# Designing a minibinder against a Hahella Knr4/Smi1-like protein

The target is a Knr4/Smi1-like domain-containing protein from Hahella.

Target sequence: MSKPADFIQKWREQGHPFHPPATVDAVKHTFSHCGLHATQDILEFYLACDGMSDFGAGLIRFWPLAEIAARAPDRSKYGVLFADYLLESELYRLKPKDEYTTLVYRDYFGGSEPQLVSQSLGEFLQRVDTENL

Starting binder: MSPEELERKKAEMDREEAELKEAYRKAKKENRRLKKKGGSALSDEEVDEQFRGKFRRFIEKYPPVYEALFKLEAEQ

Structure prediction before any mutation:
């Protein structure tokens, strides 16, 4: 399975507007602030990029750590918001499963309970890469 | 919903989503061209807000498909 950094490299080469990498301390601080563990796959993602600008393609956008922290107060049991699709029509959450791996949930308007869509961040990024959201 | 009906509805949904995404990309591109020529009055935020509404209405249009997909995922 491809690692998060591999997807980020591929997408940078395709011209997607990713920010420079975050630091280990920034990632851990942000997730600790949200009451969550920064899993290994989360670290691998943010050590490759600090999300992306909200201008550009606009269809899938991974949030910078600062934006994650700003949106964290909702305290959902499904984890912290970290990305949006279709201009915030669908939101995605990271819910750490263990020391190594986060679950990814989809949260959307319409009143439905958030849905588990991936067992790991790498699996989720594969879905994004193949447009299987 | 039967599996065959779900497959057809999912394909219809995917086609409409792709059309909306392409329309958005074209609208943003054309608006930037008009801004360079001094034409369009729409801000980037105004274009995004129009499409945010369109995407929300698209999501709301397909509740039976989303419900069926949700049930399948829950039963895995």
């Amino acid at each position: 399975m491809s690692k998060p950094a591999d997807f980020i490299q591929k997408w940078r080469e395709q011209g997607h507007p990713f920010h420079p990498p975050a630091t280990v301390d920034a990632v851990k601080h942000t997730f600790s602030h949200c009451g969550l563990h920064a899993t290994q796959d989360i670290l691998e993602f943010y050590l490759a990029c600090d999300g992306m600008s909200d201008f550009g393609a606009g269809l899938i956008r991974f949030w910078p750590l600062a934006e994650i922290a700003a949106r964290a107060p909702d305290r959902s049991k499904y984890g912290v918001l970290f990305a949006d699709y279709l201009l915030e029509s669908e939101l995605y959450r990271l819910k750490p499963k263990d020391e190594y791996t986060t679950l990814v949930y989809r949260d959307y308007f319409g009143g439905s309970e958030p849905q588990l869509v991936s067992q790991s961040l790498g699996e989720f990024l594969q879905r994004v890469d193949t447009e299987n959201l | 919903m039967s599996p065959e009906e779900l497959e057809r509805k999912k394909a219809e949904m995917d086609r409409e989503e792709a059309e909306l995404k392409e329309a958005y990309r074209k609208a943003k591109k054309e608006n930037r061209r008009l801004k360079k020529k001094g034409g369009s009055a729409l801000s980037d935020e105004e274009v995004d807000e129009q499409f945010r509404g369109k995407f929300r209405r698209f999501i709301e249009k397909y509740p039976p498909v989303y419900e069926a997909l949700f049930k399948l995922e829950a039963e895995q």

Every structure and outcome here is a computer prediction, and none comes from a laboratory measurement.

## Helix 2 beside the target's Leu87

Q: True or false: D48Q is predicted to cost the starting binder some of its binding.

A: True, and the loss is large. The binder's Asp48 only grazes the target's Leu87, yet with neutral Gln the complex cannot be modelled with confidence. So faint a contact does not explain the result. The starting binder remains the parent sequence, the best design so far and the basis for the next variant.

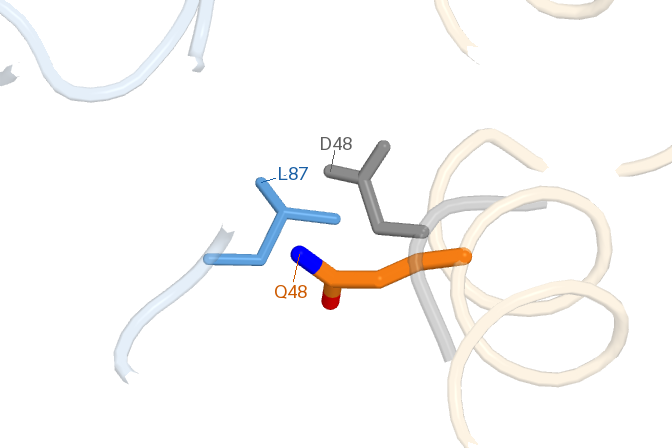
D48Q near target Leu87, with the old side chain in gray, the new one in orange and the target's residues in blue. Only one of the repeated predictions is pictured each time, with dashes for its possible hydrogen bonds; the text follows the consensus of the predictions, so the two can differ.

Q: What is the net effect of R52L on predicted binding?

A: A net loss, so the replacement is dropped. The binder's Arg52 rests against target Leu87, while the Leu variant finds no reliable placement. Two leucines might seem a natural match, but this position may need a polar tip facing water.

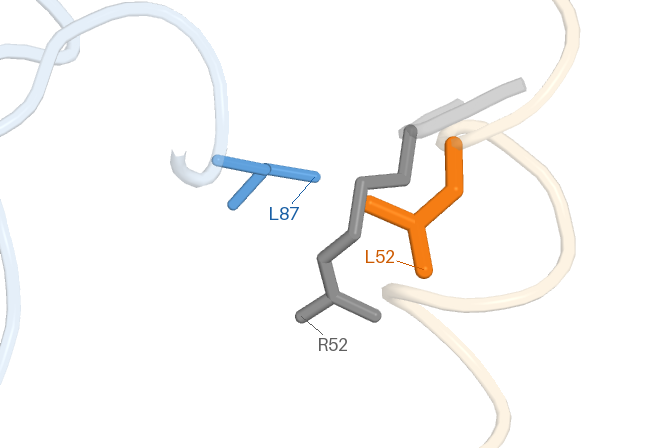
R52L beside target Leu87.

## Helix 2 along the target's strands

Q: How does predicted affinity change with P63H?

A: It rises, and this variant becomes the parent sequence. The binder's Pro63 has no lasting contact with the target, whereas His63 hydrogen-bonds to target Arg106 and packs against Tyr108. Removing proline may also steady the helix. Elsewhere, binder Tyr66 trades its hydrogen bond to target Glu90 for packing on Leu133, and binder Lys21 and Glu60 pick up contacts with target Tyr85 and Tyr108, respectively.

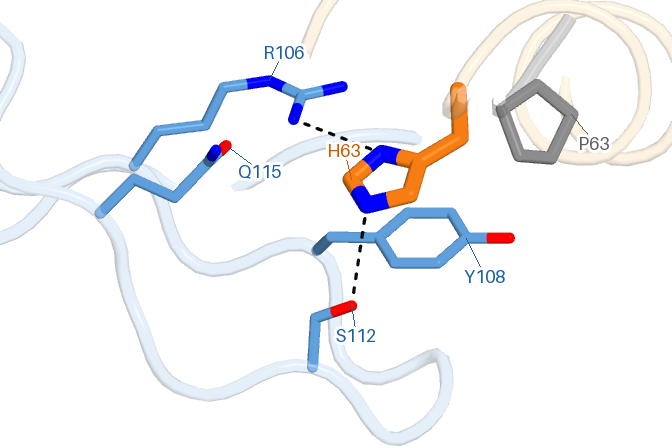
P63H with target Arg106, Tyr108, Ser112 and Gln115.

Q: True or false: E67T+F70I weakens predicted binding.

A: False; it strengthens it, and both replacements are carried forward. The binder's Glu67 only brushes target Ser112 and Gln115, while the shorter Thr hydrogen-bonds to Gln115. Ile70 keeps the hydrophobic contact Phe70 makes with target Val117, and binder Tyr66 now packs there too. Compact side chains may fit this strand better, though neither replacement can be credited alone.

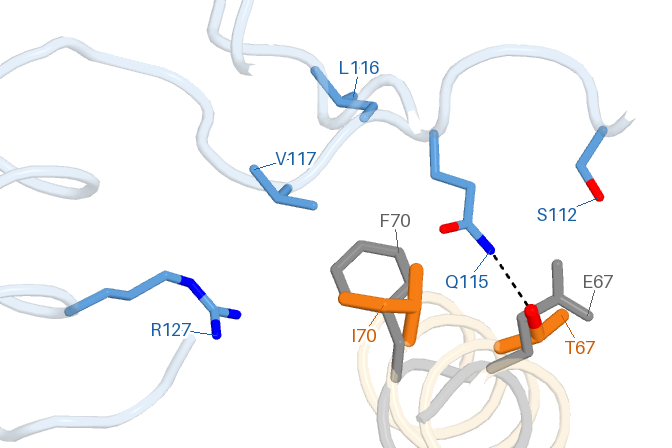
E67T+F70I with target Ser112, Gln115 and Val117.

## Around the target's Tyr85 and its neighboring leucines

Q: What does E17H do to predicted binding overall?

A: It reduces it, and the parent sequence stays. Glu17, on the binder's first helix, hydrogen-bonds to target Tyr85. His17 instead bonds to target Ser89 and lies against Glu90 and Tyr108, with the binder in a shifted position. Binder Lys21 loses its own bond to Tyr85, and binder Asp48 and Phe58 leave target Leu87 and Leu86. Glu17 probably helps hold the helices in register.

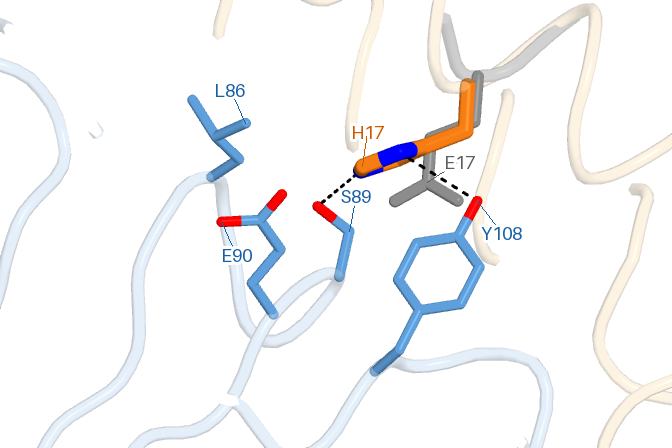
E17H with target Leu86, Ser89, Glu90 and Tyr108.

Q: Describe the change in predicted affinity with F55H.

A: It falls sharply, so Phe is kept. The binder's Phe55 nestles against target Leu59, Leu86 and Leu87, and with His there is no trustworthy model of the complex. A smaller, polar ring is probably a poor partner for this oily patch.

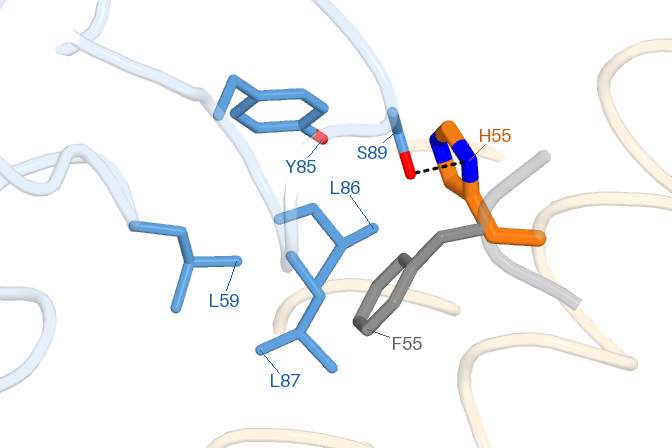
F55H against target Leu59, Leu86 and Leu87.

## Helix 2 from the target's leucine loop to Arg127

Q: True or false: R56N+E73R is expected to give up some binding.

A: False; predicted binding is about the same, and the parent sequence is unchanged. Like Arg56, the binder's Asn56 makes a backbone hydrogen bond with target Ser89, and it adds another bond to that residue. Binder Arg73 turns the salt bridge between Glu73 and target Arg127 into a close pairing of positive charges. However, it packs on Arg127 and bonds to the backbone of target Leu133, as binder Tyr66 now does. These gains and losses may cancel.

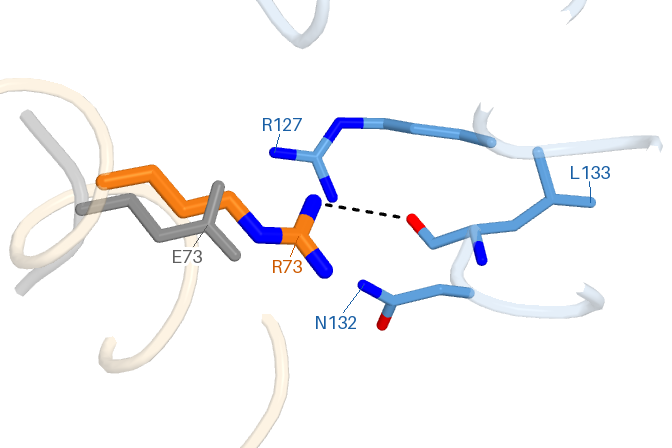
E73R, from R56N+E73R, with target Arg127, Asn132 and Leu133.

Q: Where does E60P leave predicted binding?

A: Far weaker, and the variant is set aside. The binder's Glu60 only skims target Tyr108. Pro60 makes no stable contact, and binder His63 loses its hydrogen bond to target Arg106. Proline lacks the backbone NH a helix relies on, so distortion of helix 2 is a likely cause.

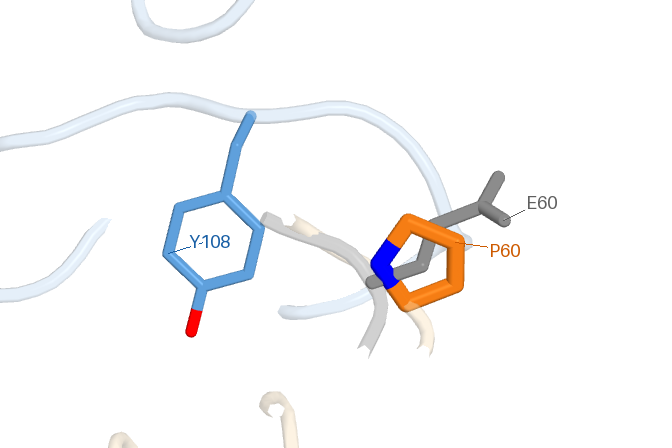
E60P near target Tyr108.

Q: How does predicted affinity respond to R52Q?

A: It holds steady, and Arg stays. In the current parent sequence, Arg52 lightly touches target Leu87 and Ser89. Gln52 packs on Leu87 and hydrogen-bonds to its backbone. Together with the Leu variant, this suggests that polarity matters more here than positive charge.

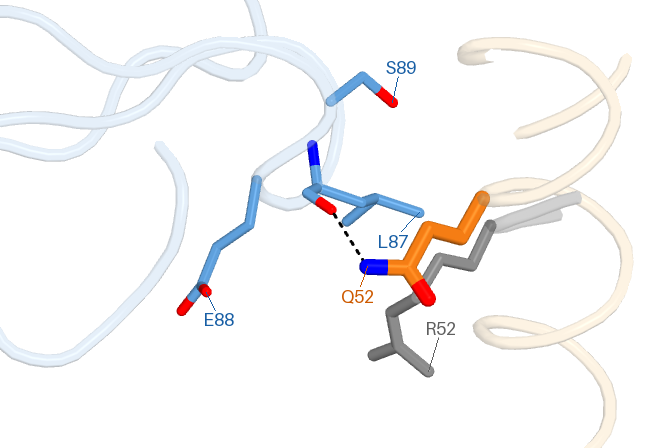
R52Q with target Leu87, Glu88 and Ser89.

Q: True or false: F55E costs the binder predicted binding.

A: True, by a wide margin, so it is discarded. Binder Phe55 covers target Leu59, Leu86 and Leu87, whereas the Glu variant has no confidently modelled position. Burying a charge among leucines would be costly, which fits the same preference for a nonpolar group seen with His.

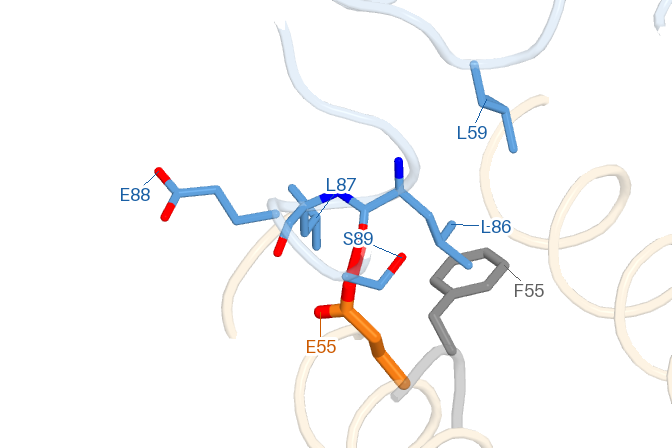
F55E against target Leu59, Leu86 and Leu87.

Q: What is the net predicted effect of R52W?

A: A loss of binding, so the parent sequence stands. The binder's Trp52 packs on target Leu87, which Arg52 only grazes, so the contacts alone do not explain the drop. Both Leu and Trp fare worse here while Gln holds level, pointing to a preference for flexible, polar side chains.

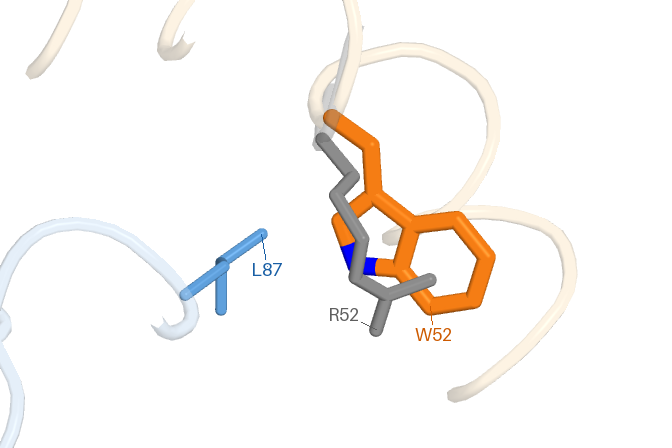
R52W beside target Leu87.

Q: Describe what R56H+E73R does to predicted affinity.

A: It changes little, and neither replacement is kept. The binder's His56 preserves the backbone hydrogen bond with target Ser89. Binder Arg73 again gives up the salt bridge and lies against the like-charged target Arg127, this time bonding to both Asn132 and the Leu133 backbone. Those bonds may offset the repulsion.

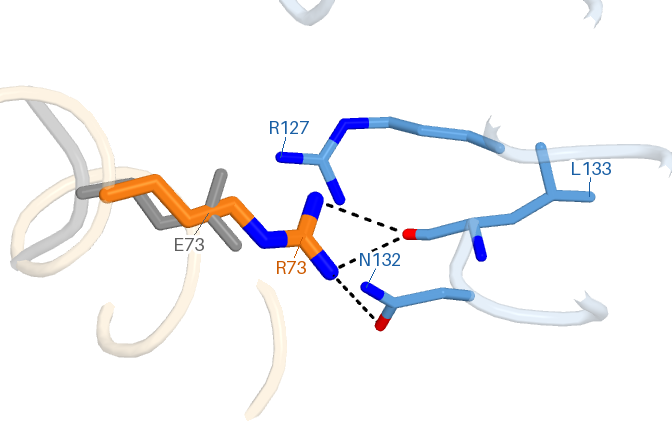
E73R, from R56H+E73R, with target Arg127, Asn132 and Leu133.

Q: True or false: R56Q on its own lowers predicted binding.

A: False; binding is expected to stay about level, and the parent sequence is retained. The binder's Gln56 loses the packing of Arg56 against target Ser89 but keeps the backbone hydrogen bond. That bond survives with Asn, His and Gln, which may be why the side chain matters so little.

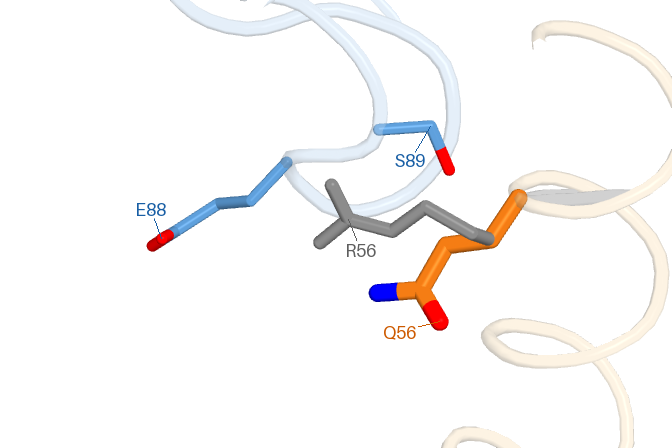
R56Q with target Glu88 and Ser89.

## The target's leucine patch and Glu90

Q: What is the net effect on predicted binding of F58R?

A: A large loss, so Phe58 stays. It packs on target Leu86, whereas the binder's Arg58 finds no steady partner and the binder shifts. Binder Ile59 comes away from target Leu86 and Tyr108, and binder His63 loses its bond to target Arg106. A few new contacts form, but they apparently cannot replace the hydrophobic fit around Leu86.

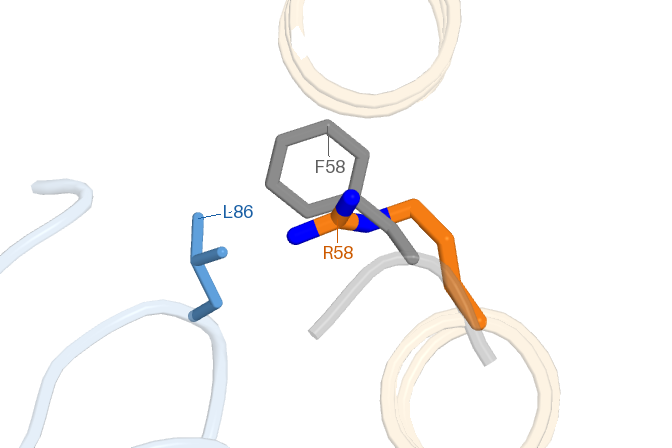
F58R beside target Leu86.

Q: How does predicted affinity move with Y66K?

A: It rises, giving a new parent sequence. The binder's Tyr66 packs on target Arg106, Val117 and Leu133. Lys66 forms a salt bridge with target Glu90, lies along Glu90 and Arg106, and makes backbone hydrogen bonds with Arg106 and Leu133. These polar links plausibly outweigh the nearby positive charge of Arg106. Binder His63 loses its bond to Arg106, while binder Thr67 now holds target Gln115 through packing and a backbone hydrogen bond.

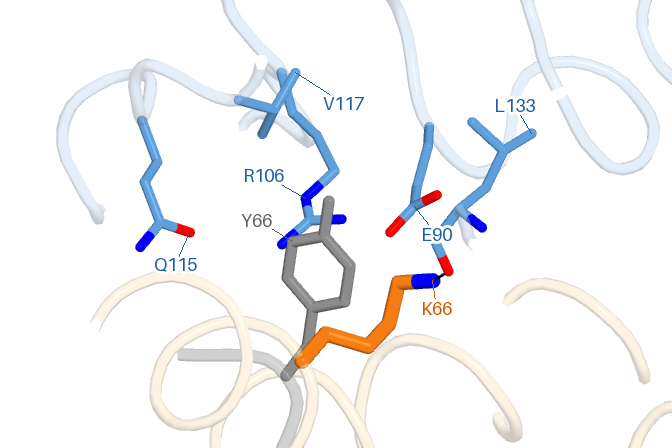
Y66K with target Glu90, Arg106, Val117 and Leu133.

Q: True or false: F51L+F55L sacrifices predicted binding.

A: True, and heavily, so neither is adopted. The binder's Phe51 just reaches target Leu87, and Leu51 makes no lasting contact. Binder Leu55 still touches target Leu59 and Leu87, but exchanges Leu86 for the target's own Phe55. The binder shifts, and its Lys21 leaves target Gly58 and Leu86. The smaller side chains may underfill the patch, though their effects cannot be separated.

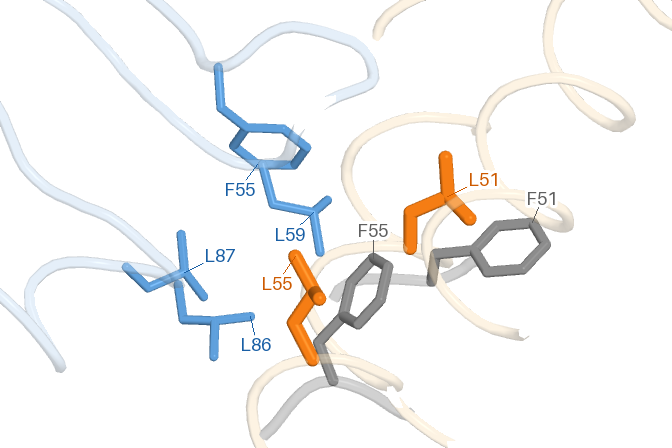
F51L+F55L with target Phe55, Leu59, Leu86 and Leu87.

## The whole interface

The best design carries P63H+Y66K+E67T+F70I. It is predicted to bind far better than the starting binder, and its interface is modelled with confidence.

Final binder: MSPEELERKKAEMDREEAELKEAYRKAKKENRRLKKKGGSALSDEEVDEQFRGKFRRFIEKYHPVKTALIKLEAEQ

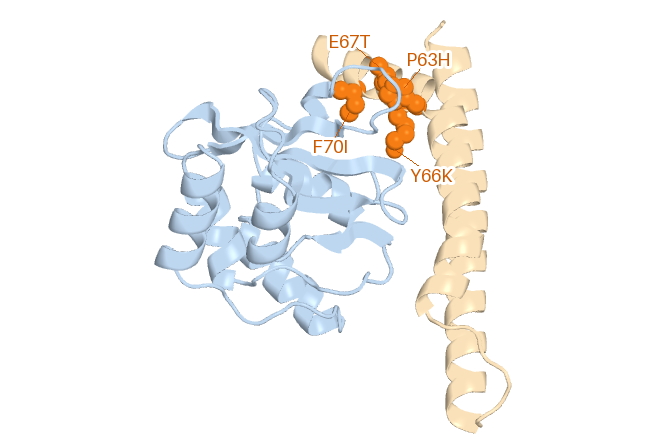
The final complex, with the target in pale blue, the binder in pale orange and side chains that differ from the start as orange spheres.

The predictions favor a hydrophobic core over the target's Leu59, Leu86 and Leu87, built from binder Phe55 and Phe58 with Tyr24 and Ile59 alongside. At its edge, binder Glu17 and Lys21 hydrogen-bond to target Tyr85.

Farther along helix 2, they favor His63 against target Tyr108 and Ser112, Lys66 paired with target Glu90, and Thr67 with Ile70 over target Gln115 and Val117. Binder position 56 accepts several polar side chains. Glu73 pairs with target Arg127, but that salt bridge appears dispensable.

The predictions argue against polar or charged groups at binder positions 55 and 58, shrinking Phe51 and Phe55 together, hydrophobic residues at 52, His at 17 and proline at 60 or 63. They also favor keeping Asp48, even though its contact with the target is slight.